Q: What is the starting design, and how does it sit on its target?

A: It is a helical minibinder against a CpXC domain-containing protein from Mycoplasmatota.

Target: MASKVTAKCIECGEEFKYYFGVIEELQPISLFLEAFKKDQKNYFDKKLFFEYLDNNLKDEKDYSSQNEEGKLKRCELIFAYINEFFSPDEIEMLKTNILLNFKIEIYPYVNIEEEKEKRKILNLPLLSLKLLGKDEYTRKYSTMAYTNFSDDQQFLTCPKDLKLSCKFVTEEQI

Starting binder: NEAEEAKALLKKHEGSPIVRNSLISLYEMAYGDKEEGEEVVEEAEESGKIDELIDKLADKVFN

Computed backbone of the complex, before any changes:
């Protein structure tokens, strides 16, 4: 479930969009991590992952109606997408540690520029991994800060002034 | 508790290379020696004592 929040800064008058939850683009990543957590198999190994995909897609009409070359092409595209999403360090973490839990959501970050006018909200993946015996890992972005909410959730961070001055206008499910 | 949950999870997936690597990591956390951990895990695999090693390392790290 995902949402898009619109809020307007009471200081500068500009509107910003803040995305939350598992957007469609992150669904393959969420499903991959669920499978990884369930099976604890190295699904960055192409053979293991393609066996998993073929078994899980065999009842899908769009997949099962394809010849073997089409099925392989579909699996290669999914595999490439997943491998592009994770950094090499994140891949190594998952290959060498038991995954206990994870969080993968779109999240609004403040892009911290020296020039106030260049500051903006960037909606980027928030990825957290809880690995057995280790402190929780959370993906970091240089020059980014988290968006904050007021206690009553009626205000969000304005990227221009870095204050809780963006008053909530609407929220829609996406 | 966390030690018992770790034991159950590691034994459930025994045979996975991820479990092997996790045991090496747990050894390094407990004793500070990764190379020794690799040797200890390899010996446990060869001698069929992985379950005992899981119990020892989980208790050491999580109790």
């Amino acid at each position: 479930m995902a949402s898009k929040v619109t809020a307007k800064c009471i200081e500068c008058g500009e509107e910003f969009k803040y995305y939350f939850g598992v957007i469609e683009e992150l669904q393959p990543i969420s499903l991959f991590l669920e499978a990884f957590k369930k099976d604890q198999k190295n699904y960055f190994d192409k053979k293991l992952f393609f066996e998993y995909l073929d078994n899980n897609l065999k009842d899908e009409k769009d997949y099962s109606s394809q010849n073997e070359e089409g099925k392989l092409k579909r699996c290669e595209l999914i595999f490439a997408y997943i491998n592009e999403f994770f950094s090499p360090d994140e891949i190594e973490m998952l290959k060498t540690n038991i995954l206990l839990n994870f969080k993968i959501e779109i999240y609004p970050y403040v892009n911290i520029e020296e020039e106030k006018e260049k500051r903006k909200i960037l909606n980027l993946p928030l990825l957290s991994l809880k690995l057995l015996g280790k402190d929780e890992y959370t993906r970091k972005y240089s020059t980014m800060a988290y968006t904050n909410f007021s206690d009553d959730q009626q205000f969000l961070t304005c990227p221009k002034d870095l204050k809780l001055s963006c008053k909530f206008v609407t929220e829609e499910q996406i | 508790n966390e030690a018992e949950e770790a034991k159950a999870l590691l034994k459930k997936h025994e045979g996975s290379p991820i479990v092997r690597n996790s045991l090496i990591s747990l050894y390094e956390m407990a004793y500070g020696d990764k190379e020794e951990g690799e040797e200890v895990v390899e010996e446990a695999e060869e001698s069929g004592k992985i379950d005992e090693l899981i119990d020892k390392l989980a208790d050491k790290v999580f109790n």

The binder's first helix lies against target D39, Q40, I98 and L132, its second against F36, Q40, K41, T96 to I98 and G133, and its fourth against L132 and G133. All structures and outcomes here are computed estimates, not measurements.

Q: Is A6V, in the binder's first helix, likely to strengthen binding?

A: No, it is predicted to weaken it. A6 rests against target L132, whereas the valine mutant has no reliable placement. A branched side chain may crowd that spot.

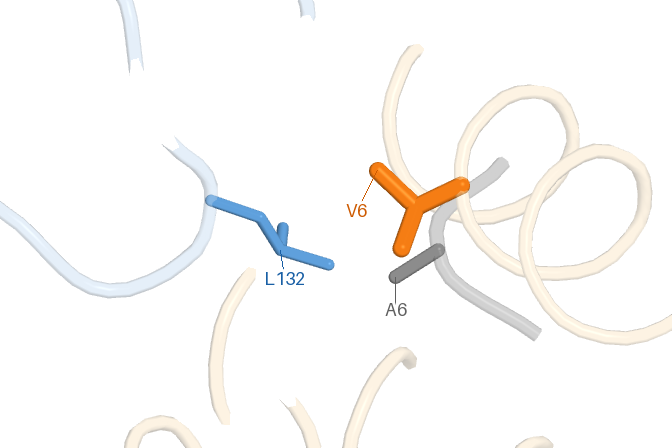
A6V beside target L132, with the old side chain gray, the new one orange and target residues blue. Dashes in these pictures mark polar contacts in a single prediction; a bond that most other predictions lack is treated as absent in the text.

Q: A6G/S22A: good idea or bad idea for binding?

A: Good idea: predicted affinity rises greatly, making this the baseline. G6 only grazes target L132, and A22, in the second helix, gives up serine's hydrogen bond to the target's I98 backbone. However, binder E2 gains a salt bridge with target K130 and packs against L100 and L132. Perhaps the first helix settles closer, though this mutant cannot separate the two substitutions.

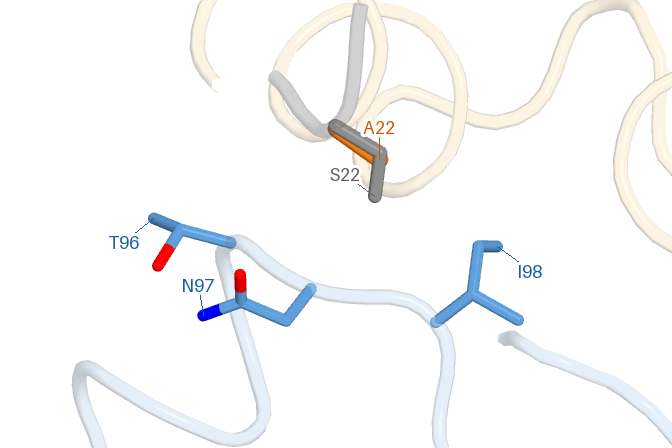
S22A beside target T96, N97 and I98.

Q: Would E2D compromise the binder's hold?

A: Yes, the modelled hold loosens. Aspartate keeps the salt bridge to target K130 and the L100 contact, but loses glutamate's packing on L132 and hydrogen bond to the G133 backbone. Being a carbon shorter, it probably lacks the reach.

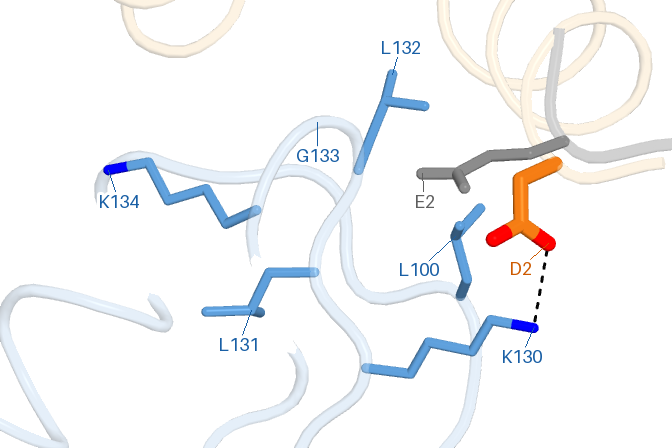
E2D beside target L100 and K130 to K134.

Q: Does V19M, in the second helix, make a worse binder than the baseline?

A: Yes, a far worse one in the prediction. Both residues only skim target I98, so the longer chain adds no packing, and binder S16 loses its hydrogen bond to the target's Q40 backbone. Direct contacts explain little here.

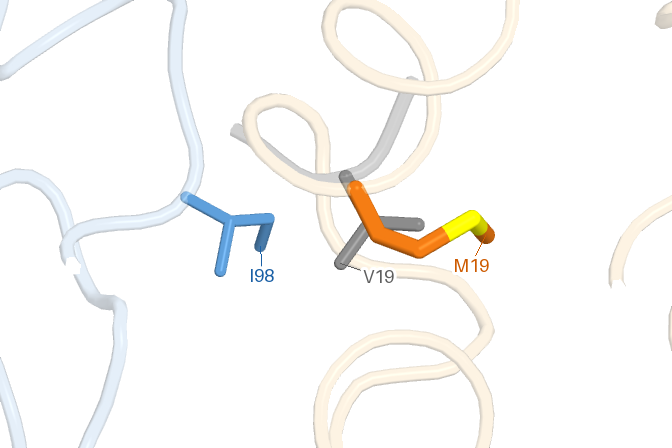
V19M beside target I98.

Q: Assess whether I18L/A22F damages binding.

A: It doesn't; predicted binding is about level, and the baseline stays. L18 keeps target F36 and K41, trading N42 and K95 for Q40 and I98. F22 packs against target N97, I98 and L132, but binder E5, N21 and M29 lose contacts. Gains and losses may cancel.

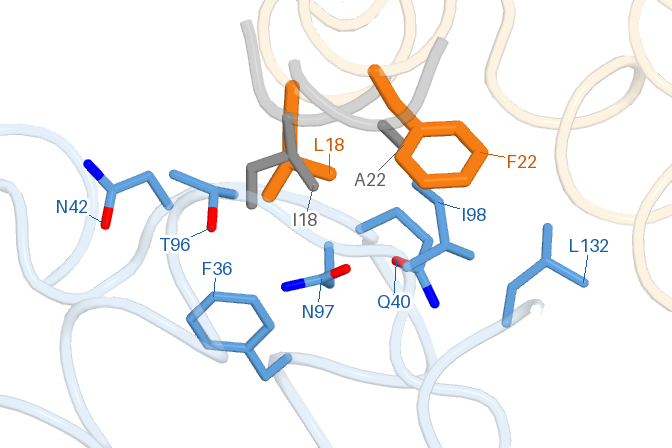
I18L/A22F among target F36, Q40, N42, T96 to I98 and L132.

Q: Is the F62R mutant a weaker or stronger partner?

A: Weaker, by the prediction. From the fourth helix, phenylalanine covers target L132 and G133, while arginine finds no lasting contact. This nonpolar patch probably suits a ring better than a flexible, charged chain.

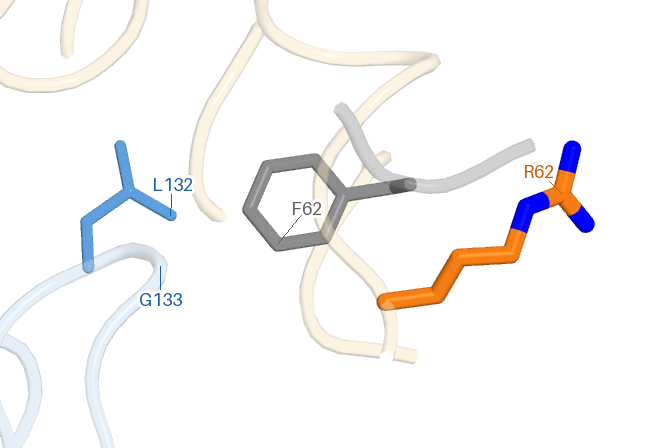
F62R beside target L132 and G133.

Q: Is E5D/I18Q likely to strengthen binding?

A: No, it probably weakens it greatly. E5 had packed against target L100, and I18 against F36, K41, N42 and K95; the mutant cannot be placed with confidence. Shortening one side chain or making the other polar could be responsible.

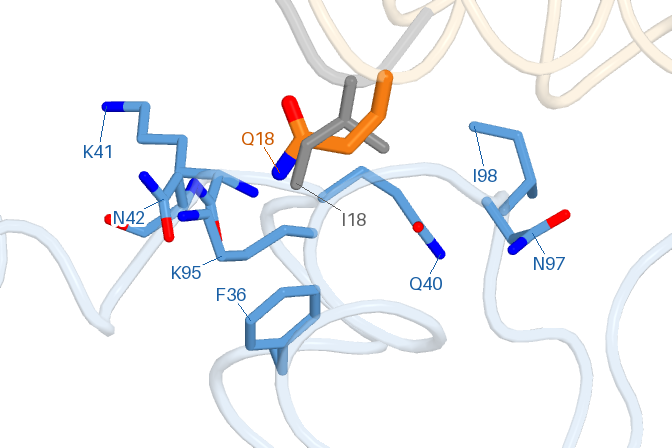
I18Q among target F36, Q40 to N42, K95, N97 and I98.

Q: Is V19A a good or bad idea?

A: Good: computed affinity rises, and it joins the baseline. Alanine, like valine, hardly meets target I98. Binder M29 gains target K134, while binder H13 and S16 lose hydrogen bonds to the target backbone. The contacts don't explain the gain, but alanine beating valine and valine beating methionine suggests that small size helps.

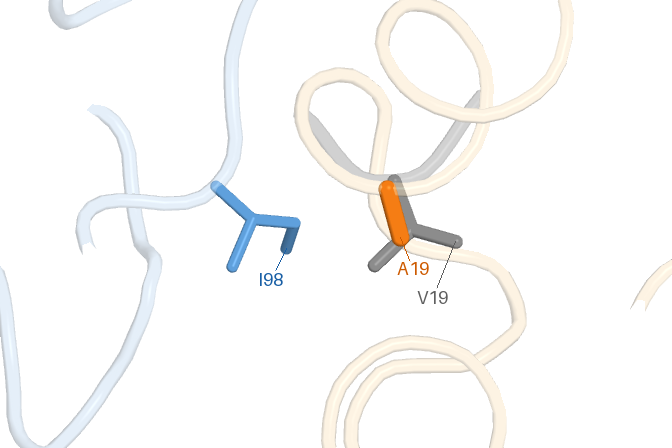
V19A beside target I98.

Q: Would L9Q/A22S compromise the hold?

A: Unlikely; the modelled hold tightens, and both substitutions carry forward. Q9, in the first helix, packs against target I98 as leucine did. Where alanine only packed against target N97, the restored serine also meets I98 and hydrogen-bonds to the T96 and I98 backbones. Binder S16 regains its bond to target Q40. These bonds plausibly help, though neither substitution is tested alone.

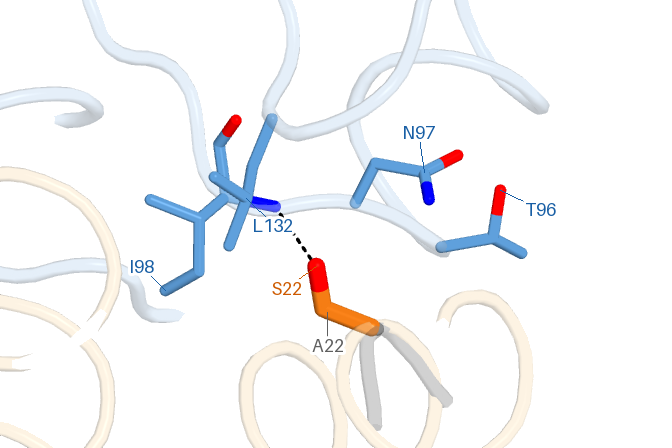
A22S beside target T96 to I98 and L132.

Q: Is the binder worse after H13F?

A: Yes, it is predicted to bind far worse. Phenylalanine packs against target K38, D39 and Q40, but cannot make histidine's hydrogen bond to the D39 backbone. Binder S16 and S22 each lose a hydrogen bond too. This site seems to want a polar donor.

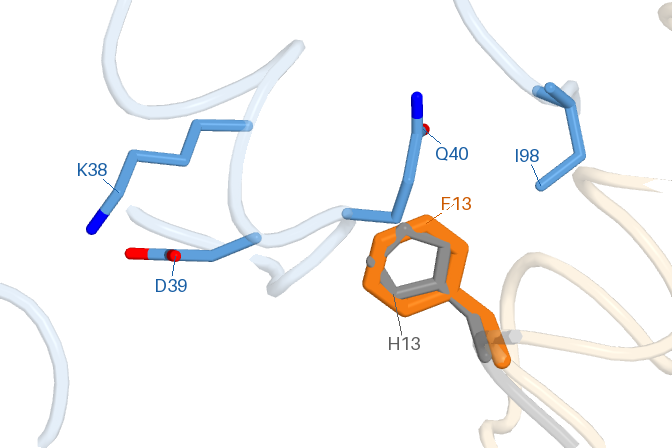
H13F beside target K38 to Q40 and I98.

Q: Assess whether E5W/H13V damages binding.

A: It does; predicted binding suffers badly, with no dependable docked position. Bulky tryptophan replaces the glutamate lying against target L100, and valine cannot supply histidine's bond to target D39. Either could be the cause.

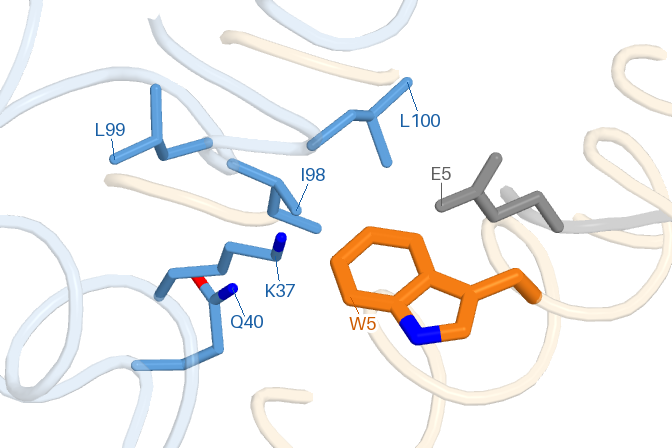
E5W near target K37, Q40 and I98 to L100.

Q: Is L26H/F62N a weaker or stronger partner?

A: Much weaker, the prediction suggests, and its placement is uncertain. L26, in the second helix, had brushed target L132 and G133, which F62 covered. Two polar replacements may suit that patch poorly or unsettle the binder's own packing.

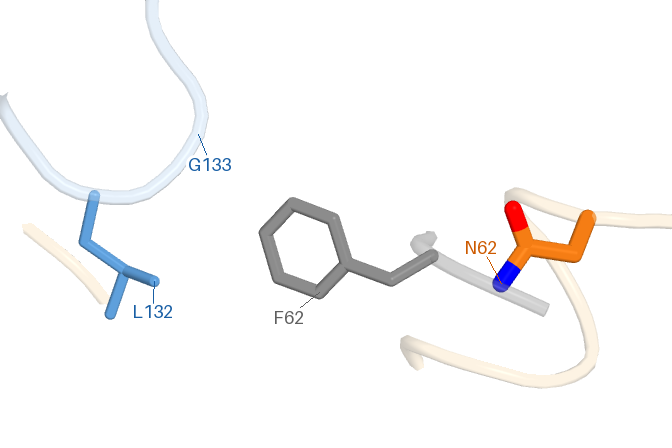
F62N, laid onto the earlier design's pose, beside target L132 and G133.

Q: Is E2Q/E5D likely to strengthen binding?

A: No, a large weakening is expected. Neutral Q2 loses the salt bridge to target K130 and the bond to G133, and only grazes L100 and L132. The shorter D5 scarcely reaches target L100. Both loosen the first helix's contacts, so neither takes sole blame.

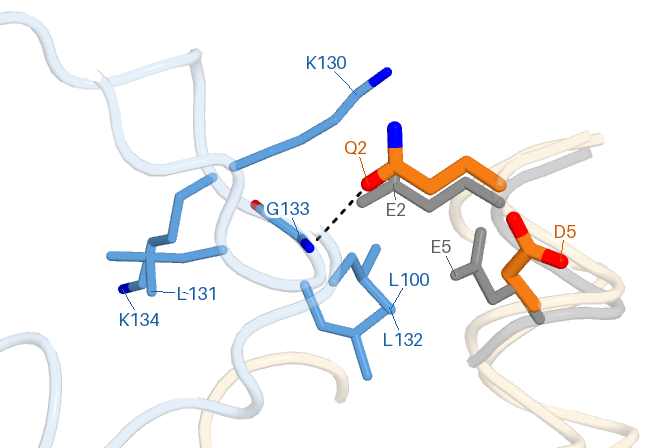
E2Q/E5D beside target L100 and K130 to K134.

Q: Good idea or bad: E2W?

A: Bad; predicted binding drops steeply. Tryptophan leans on target K130 without a salt bridge and gives up L100, L132 and G133. Bulk apparently cannot replace glutamate's combination of charge and reach.

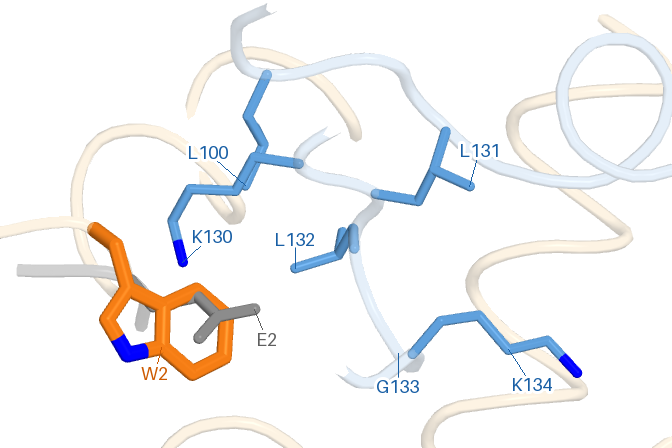
E2W beside target L100 and K130 to K134.

Q: Would G6A compromise the hold?

A: Yes, severely, according to the prediction. Both residues just brush target L132, but with alanine, binder E2 loses target L100 and its bond to G133, and binder H13 loses its bond to D39. Although alanine usually favors helices, even a methyl here may push this helix out of position. That points to glycine as a source of the earlier A6G/S22A gain.

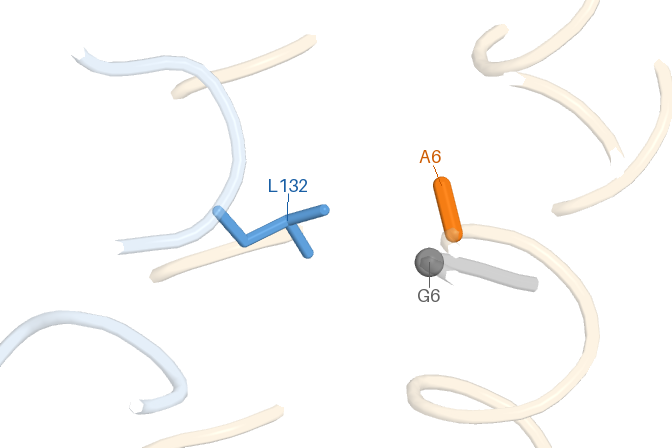
G6A beside target L132.

Q: Does S22N/M29E make a worse binder than the baseline?

A: Yes, far worse in the model. N22 keeps the bonds to the target's T96 and I98 backbones and adds one to L132. But E29, in the second helix, loses methionine's packing on target G133, and binder S25 loses its bond to K134. Charge at 29 may be the problem, though the two effects cannot be separated.

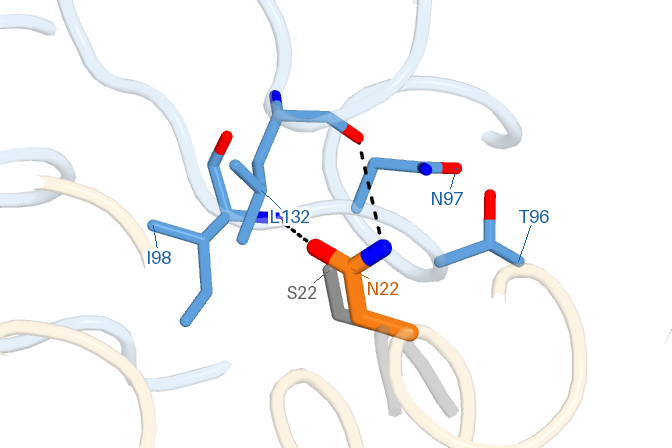
S22N beside target T96 to I98 and L132.

Q: Which design is best overall?

A: The one carrying A6G/L9Q/V19A, with serine back at 22. It is predicted to bind far better than the start, with a confidently modelled interface.

Final binder: NEAEEGKAQLKKHEGSPIARNSLISLYEMAYGDKEEGEEVVEEAEESGKIDELIDKLADKVFN

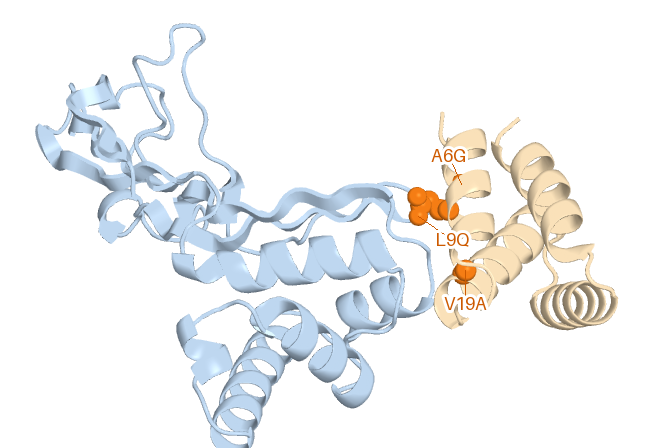
The final complex, with the target pale blue, the binder pale orange and side chains differing from the start as orange spheres.

Q: What does this target want from a binder?

A: The predictions favor glutamate at binder position 2, long enough to pair with target K130 while reaching L132 and G133, and glycine at 6, beside L132. They favor a small residue at 19, a hydrogen-bonding histidine at 13 for the target's D39 backbone, and a nonpolar ring at 62 over L132 and G133.

Evidence from paired substitutions is less certain, but supports E5 against target L100, Q9 against I98, a branched hydrophobic residue at 18 against F36, S22 along the T96 to I98 backbone, and M29 over G133.

They disfavor extra bulk at 6 or 19, a shorter or uncharged residue at 2, a nonpolar one at 13, and a charged or polar one at 62.